Q: What are the target and the starting design?

A: The target is a cupin domain-containing protein from an unclassified Pantoea, possibly just one domain of it. The design is an 82-residue minibinder.

Target: MANAELIPNKGSDKIEHKLVLQSGAAWNKQSYEAYLQGKPLISVMRMSLPPVTELPWHTHAIPNTAYVLSGQLTIENKNTGVTYRAKAGEAINETVNSAHRGYTSELGAELVFFTQELKVRSFQNLCLERNLNIRP

Starting design: SLARAIVEESETPEGLVYTTRLEGYGEVVVAPSVSLDRLRRTAAQLADVIENVPFSNRETIQLLSAYADAEDLIQKKEAALQ

Co-folded model of the target and the binder:
């Protein structure tokens, strides 16, 4: 029995491509400033969201791009209430330094995230800037 | 780092278990075996940490995944009470 990873792609007889997203700005037209300077750390991650799921507010300090594999994802900006919806086959550039959250419809969502980060700042710098006390 | 988080996923006979270790702050567990009351407190803690701590994008995404699983378990346990 063949392993799926060993099976050739039989979906096309020719090279195919599609530009899904090319932008220097987030979905709400907020321009990104510049490429990050420093030692890069690239992450690609999958996330599965059940139907009718609402995620917490959060921010990103650096660009984070989501691709929707299936279902639908709605992104909401906290301060403005403006929303953007992406469906399967579409991508979203998320805002930086602006709180937002995602939520799903009855379709749920399967997502891939792409992000380029910098190595975290030293422990001393993080301690000087913020303390967090979390109690289980 | 105070903000660093490690999310581990493991499969057990009872289902998937998410263990989130927040360096310097302790362990937070999301699993089907966790009581409804504890899951509610855990989801609230995760939501608060996610909003207020400057995690990296990778850490934020992992914490969001743990939060989503906790909310799914809460919904299922609440439905079972009816």
């Amino acid at each position: 029995m063949a392993n799926a990873e060993l099976i050739p792609n039989k979906g096309s007889d020719k090279i195919e491509h599609k530009l899904v997203l090319q932008s220097g700005a987030a979905w709400n037209k907020q321009s990104y400033e510049a490429y990050l300077q420093g030692k890069p750390l690239i992450s690609v991650m999958r996330m599965s969201l059940p139907p009718v799921t609402e995620l917490p507010w959060h921010t990103h300090a650096i660009p984070n791009t989501a691709y929707v594999l299936s279902g639908q994802l709605t992104i909401e900006n906290k301060n403005t209430g403006v929303t953007y919806r992406a469906k399967a086959g579409e991508a979203i550039n998320e805002t930086v330094n602006s709180a937002h959250r995602g939520y799903t419809s009855e379709l749920g969502a399967e997502l891939v995230f792409f992000t380029q980060e910098l190595k975290v700042r030293s422990f001393q710098n993080l301690c000087l800037e913020r303390n967090l006390n979390i109690r289980p | 780092s105070l903000a660093r988080a490690i999310v581990e996923e493991s499969e057990t006979p009872e289902g998937l278990v998410y263990t989130t270790r927040l360096e310097g702050y302790g362990e937070v567990v999301v699993a089907p075996s966790v009581s409804l009351d504890r899951l509610r407190r855990t989801a609230a803690q995760l939501a608060d940490v996610i909003e207020n701590v400057p995690f990296s994008n990778r850490e934020t995404i992992q914490l969001l995944s743990a939060y989503a699983d906790a909310e799914d378990l809460i919904q299922k346990k609440e439905a079972a009470l009816q």

All structures and binding changes here come from computation, not from the lab.

Q: How does the binder sit?

A: Helix 1 rests A47, I50 and E51 against the target's P56–H58 loop, and E51 forms a salt bridge with target K78. Helix 2 runs from N57, near target H60 and T115, past target M45, F113 and L55, to D72 at target P50.

Q: Round 1 makes T60→A in binder helix 2. What happens?

A: It is predicted to impair binding severely. T60 lies against target H58, and with alanine the binder cannot be placed reliably. Threonine's extra bulk or its hydroxyl may be needed there.

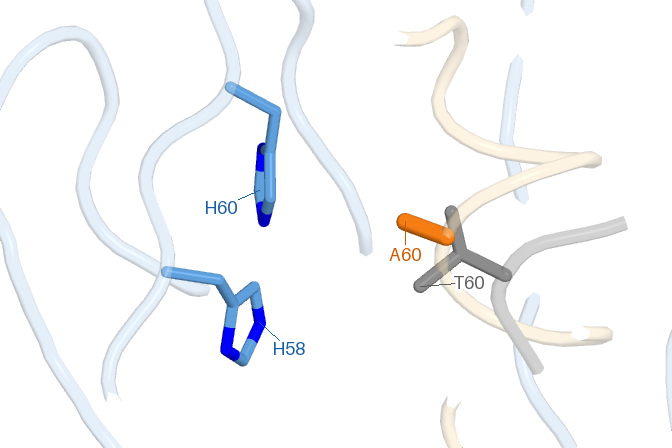
T60→A near target H58 and H60, with the old side chain in gray, the new one in orange and target residues in blue. In every panel, a dashed line is a polar contact in that particular model; the text follows the consensus of the predictions, so the two can differ.

Q: Round 2 tries L64→W, a turn further along. How does it fare?

A: This is expected to be a far weaker binder. L64 nestles among target L55, P56 and H58, while the tryptophan variant has no dependable binding mode. The large ring probably overfills the space.

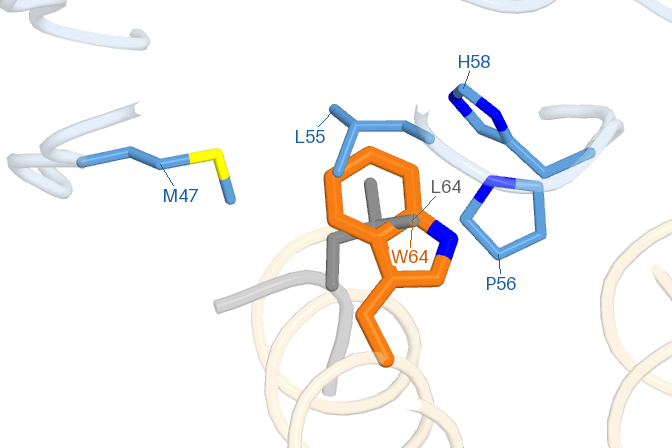
L64→W with target M47, L55, P56 and H58.

Q: What about E51→L, in helix 1, in round 3?

A: It is predicted to be damaging. Leucine still meets target W57, and its backbone hydrogen-bonds to target T59, but the salt bridge to target K78 is gone. The binder moves, gaining contacts near its N-terminus while losing those of A47 with target P56 and of L64 and Y67 with target L55.

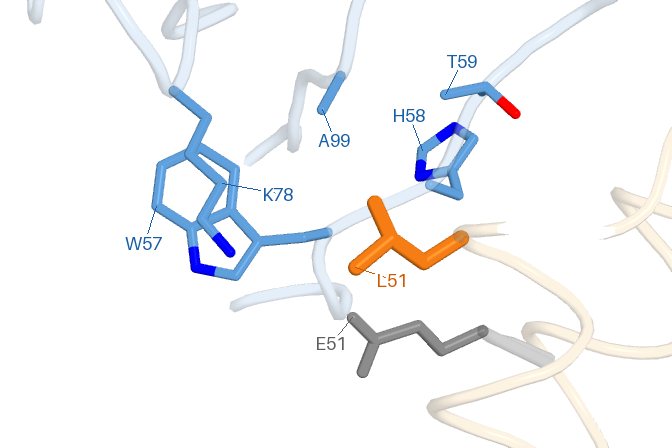
E51→L with target W57, H58, T59 and K78.

Q: Round 4 combines E27→K/A68→M, in strand 3 and helix 2. What follows?

A: The pair is predicted to destabilize the complex greatly. Binder position 27 has no lasting hold on the target either way. A68 only grazes the surface, whereas methionine presses on target L55, and the displaced binder loses the contacts of L64 and Y67 with that residue and of D72 with target P50. Crowding is plausible, though neither mutation is tested alone.

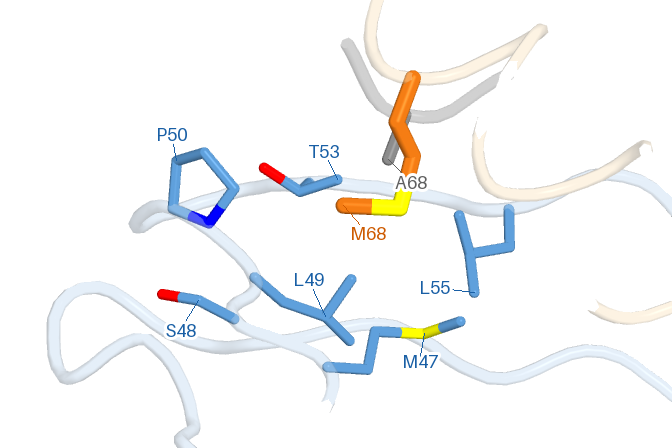
A68→M with target L49, P50, T53 and L55.

Q: What does L64→N do in round 5?

A: Asparagine is predicted to be highly damaging, and no trustworthy complex emerges. It is close to leucine in size, but its polar amide probably suits the surface of target L55, P56 and H58 poorly.

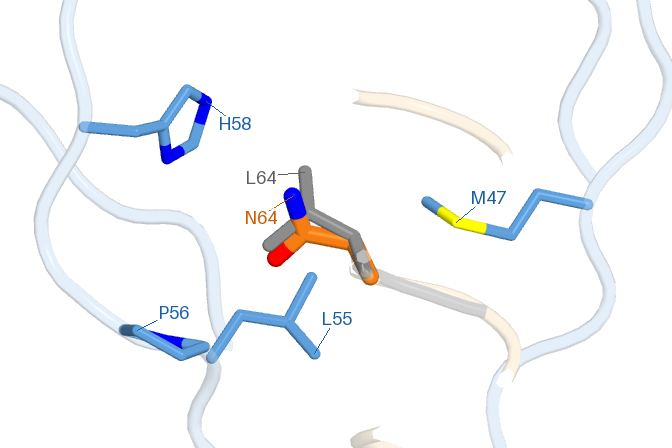
L64→N, overlaid on the earlier design's pose, with target M47, L55, P56 and H58.

Q: And S56→Y, in the loop before helix 2, in round 6?

A: A much weaker binder is expected. S56 only brushes target E117, and with tyrosine the docking becomes uncertain. The ring may be too large for this loop, though the contacts offer little explanation.

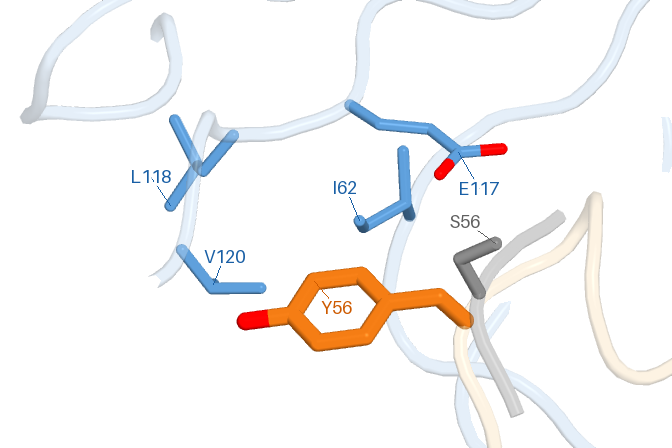
S56→Y with target I62, E117, L118 and V120.

Q: Round 7 brings L64→K. What is the prediction?

A: Lysine is predicted to impair binding badly, again leaving the binder's position unresolved. Burying a charge against target L55, P56 and H58 is likely costly. These substitutions together suggest that both leucine's size and its nonpolar character matter.

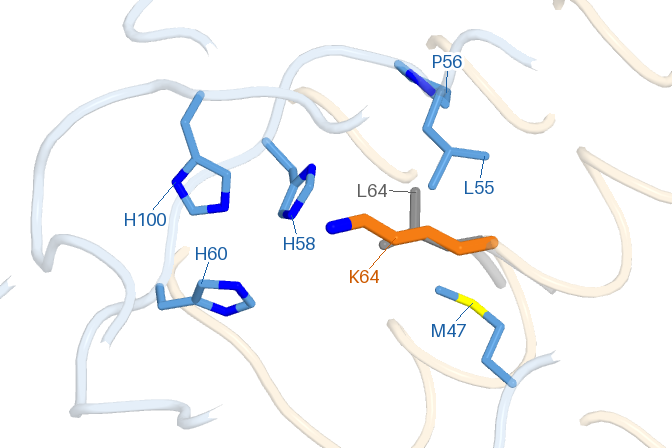
L64→K, overlaid on the earlier design's pose, with target L55, P56, H58 and H60.

Q: Round 8 makes T20→V in strand 2. How does that go?

A: It is predicted to be advantageous and becomes the current lead. Neither residue engages the target consistently, so contacts do not explain the gain. Valine keeps threonine's branched shape without the hydroxyl, which might help the binder's own fold.

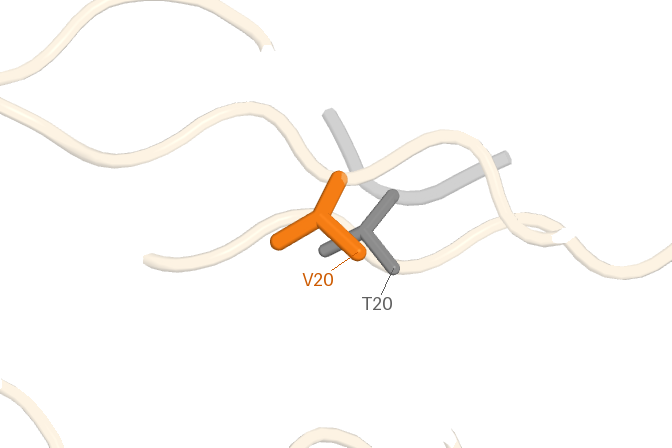
T20→V, with no target residue close enough to be drawn.

Q: What comes of E51→R in round 9?

A: It is predicted to be tolerated, with little change, and the current lead stays. Arginine gives up the salt bridge to target K78 and only skims target W57. The bridge therefore seems dispensable, and its loss alone is unlikely to explain the E51→L result.

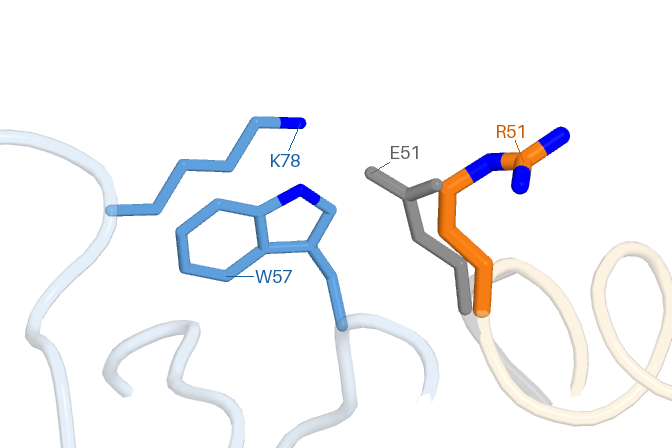
E51→R with target W57 and K78.

Q: Round 10 puts N57→F at the start of helix 2. With what effect?

A: It is predicted to destabilize the complex severely. N57 hydrogen-bonds to target H60 and T115 and to the backbone of target I62 and P63. Phenylalanine's side chain cannot form such bonds, which may be why no convincing arrangement is found.

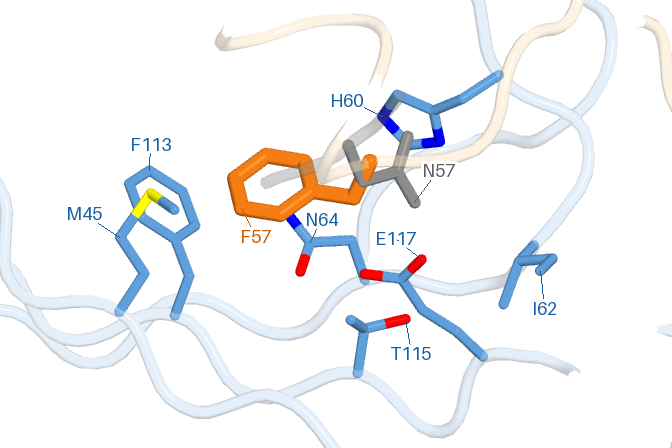
N57→F with target H60, I62, N64, T115 and E117.

Q: How about Q75→R, late in helix 2, in round 11?

A: This is expected to be a stronger binder, and it becomes the current lead, keeping V20. Q75 hardly reaches target V52. With some repositioning of the binder, arginine hydrogen-bonds to that residue's backbone and to target T53. Its length and hydrogen-bond donors seem well matched to this edge of the site.

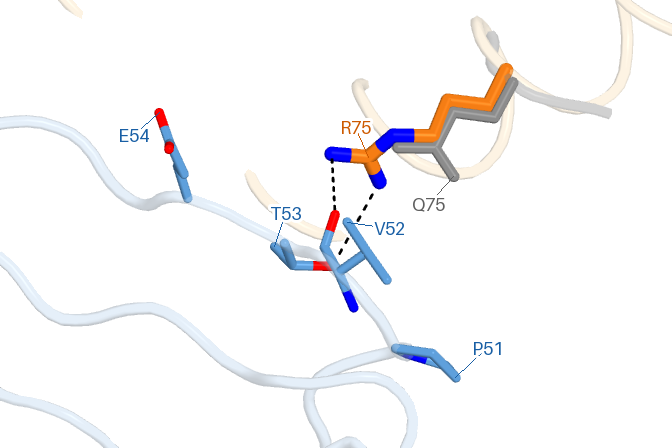
Q75→R with target P51, V52, T53 and E54.

Q: Round 12 tries R4→I near the binder's N-terminus. What results?

A: Predicted binding is essentially unchanged, and the mutation is not kept. R4 has only a glancing contact with target V120 in this design, and isoleucine makes no regular contact, so little is lost.

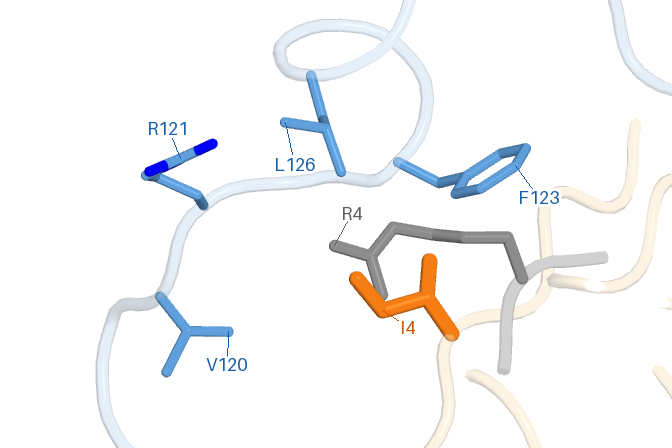
R4→I with target V120, R121, F123 and L126.

Q: And E23→S, in a binder loop, in round 13?

A: It is predicted to be neutral, so the current lead keeps E23. Neither side chain holds onto the target here.

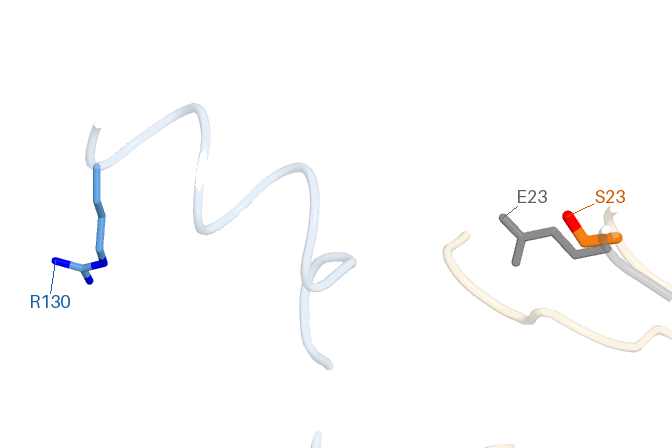
E23→S with target R130.

Q: Round 14 pairs Q62→E/D72→L, both in helix 2. What do they do?

A: Together they are predicted to improve binding, and they join V20 and R75 in the current lead. Binder E62 lies against target M45, which Q62 does not reliably reach in the previous lead. L72 keeps the contact with target P50, replacing a charge with a nonpolar group that should suit proline's ring.

Elsewhere, binder R4 meets target V120, E23 forms a salt bridge with target R121, and R75 bonds to the backbone of target P51, while L64 leaves target L55. The credit cannot be divided between the mutations.

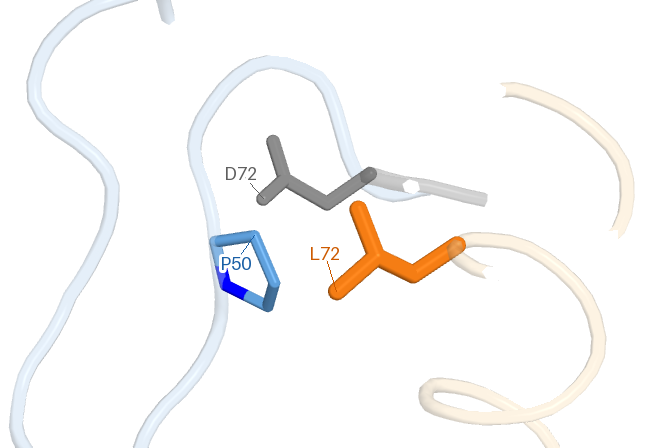
D72→L with target P50.

Q: Round 15 changes the neighbors S56→N/N57→Y. How do they fare?

A: The combination is predicted to be very damaging. Binder N56 leans on target E117, and Y57 touches target H60, N64, F113 and T115 while hydrogen-bonding to target E94. However, asparagine's bonds to target H60, T115, I62 and P63 disappear, the binder shifts, and E23 loses its salt bridge. As with N57→F, a ring seems a poor substitute for that network, although N56 may contribute.

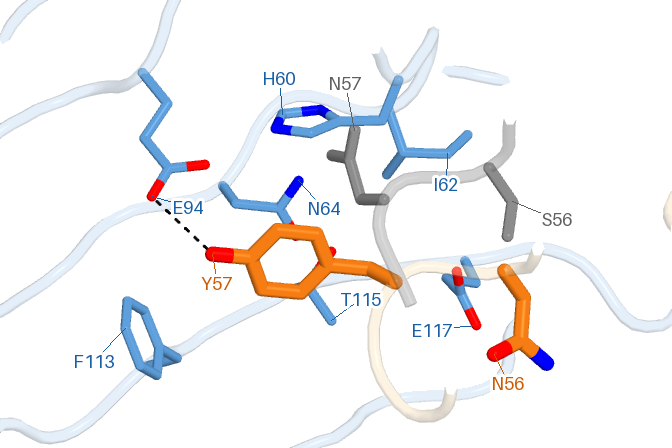
S56→N/N57→Y with target H60, N64, E94, F113, T115 and E117.

Q: What about R58→I/L64→W, in helix 2, in round 16?

A: A large loss of binding is predicted. Binder position 58 trades target M45 and a backbone bond to target E117 for target S43 and T115. W64 abandons target P56 and H58 for M47, L55 and F113. The binder resettles, and R4 and E23 lose their grip around target V120 and R121. Given round 2, tryptophan could be enough to explain this, leaving the effect of I58 unknown.

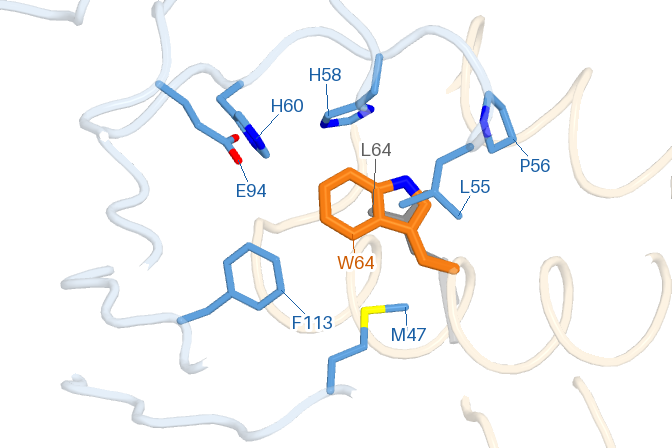
L64→W with target M47, L55, P56, H58 and F113.

Q: Round 17 makes G26→N/E62→R, in strand 3 and helix 2. What happens?

A: This variant is expected to be a weaker binder. Binder G26's faint contact with target R130 goes, as does E62's with target M45. In the altered placement, binder R58 gains a salt bridge to target E117 and L64 regains target L55, but R4, I6 and E23 lose target V120, F123 and R121, respectively. Either mutation could be responsible.

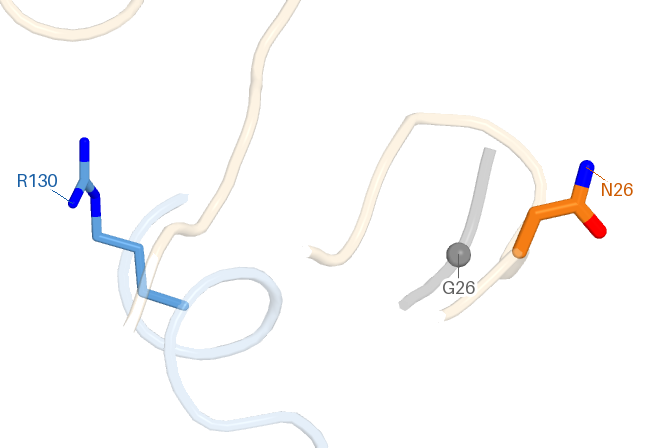
G26→N with target R130.

Q: And I50→M/E51→Y, in helix 1, in round 18?

A: The pair is predicted to impair binding. Binder M50 keeps target P56 but loses H58. Y51 lies against target W57 and K78 and makes a backbone hydrogen bond to W57, with no salt bridge. Despite new contacts along helix 2, binder E23 parts from target R121. Since E51→R is tolerated, the lost K78 bridge is a doubtful explanation, and the mutations' separate effects are unknown.

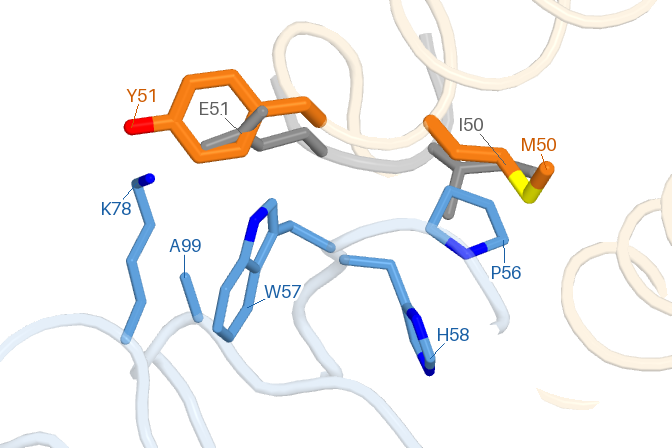
I50→M/E51→Y with target P56, W57, H58 and K78.

Q: Which design is best overall?

A: The one from round 14, carrying T20→V/Q62→E/D72→L/Q75→R. It is expected to be a much stronger binder than the starting design, and its interface is modelled with confidence.

Final design: SLARAIVEESETPEGLVYTVRLEGYGEVVVAPSVSLDRLRRTAAQLADVIENVPFSNRETIELLSAYADAELLIRKKEAALQ

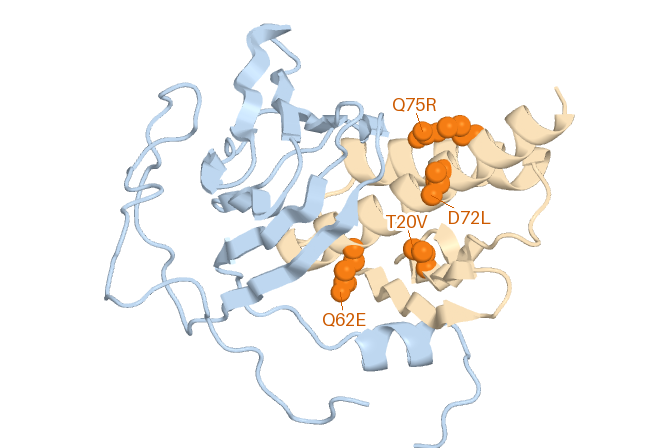
The whole final complex, with the target in pale blue, the binder in pale orange and side chains that differ from the start as orange spheres.

Q: What does this target want from a binder?

A: The predictions favor a closely fitted helix 2. Binder position 57 wants a small hydrogen-bonding side chain, asparagine, for target H60, T115 and the nearby backbone. Position 60 favors threonine over alanine against target H58, and position 64 wants a medium-sized nonpolar residue, leucine, against target P56 and H58. Binder I50, I61 and Y67 supply further nonpolar contact, though none is tested alone.

At the margins, the predictions favor arginine at binder position 75, reaching the target backbone at P51 and V52, along with E62 and L72 as a pair and valine at 20. Binder R4, I6 and E23 add contacts around target V120–L126 in the final design, though positions 4 and 23 accept substitutions in an earlier lead.

They argue against aromatic rings at binder positions 56, 57 and 64, a polar or charged residue at 64, and leucine at 51, where glutamate or arginine serves. Added bulk at 68 is also suspect. New contacts generally do not make up for disturbing the fit around target P56, H58 and H60.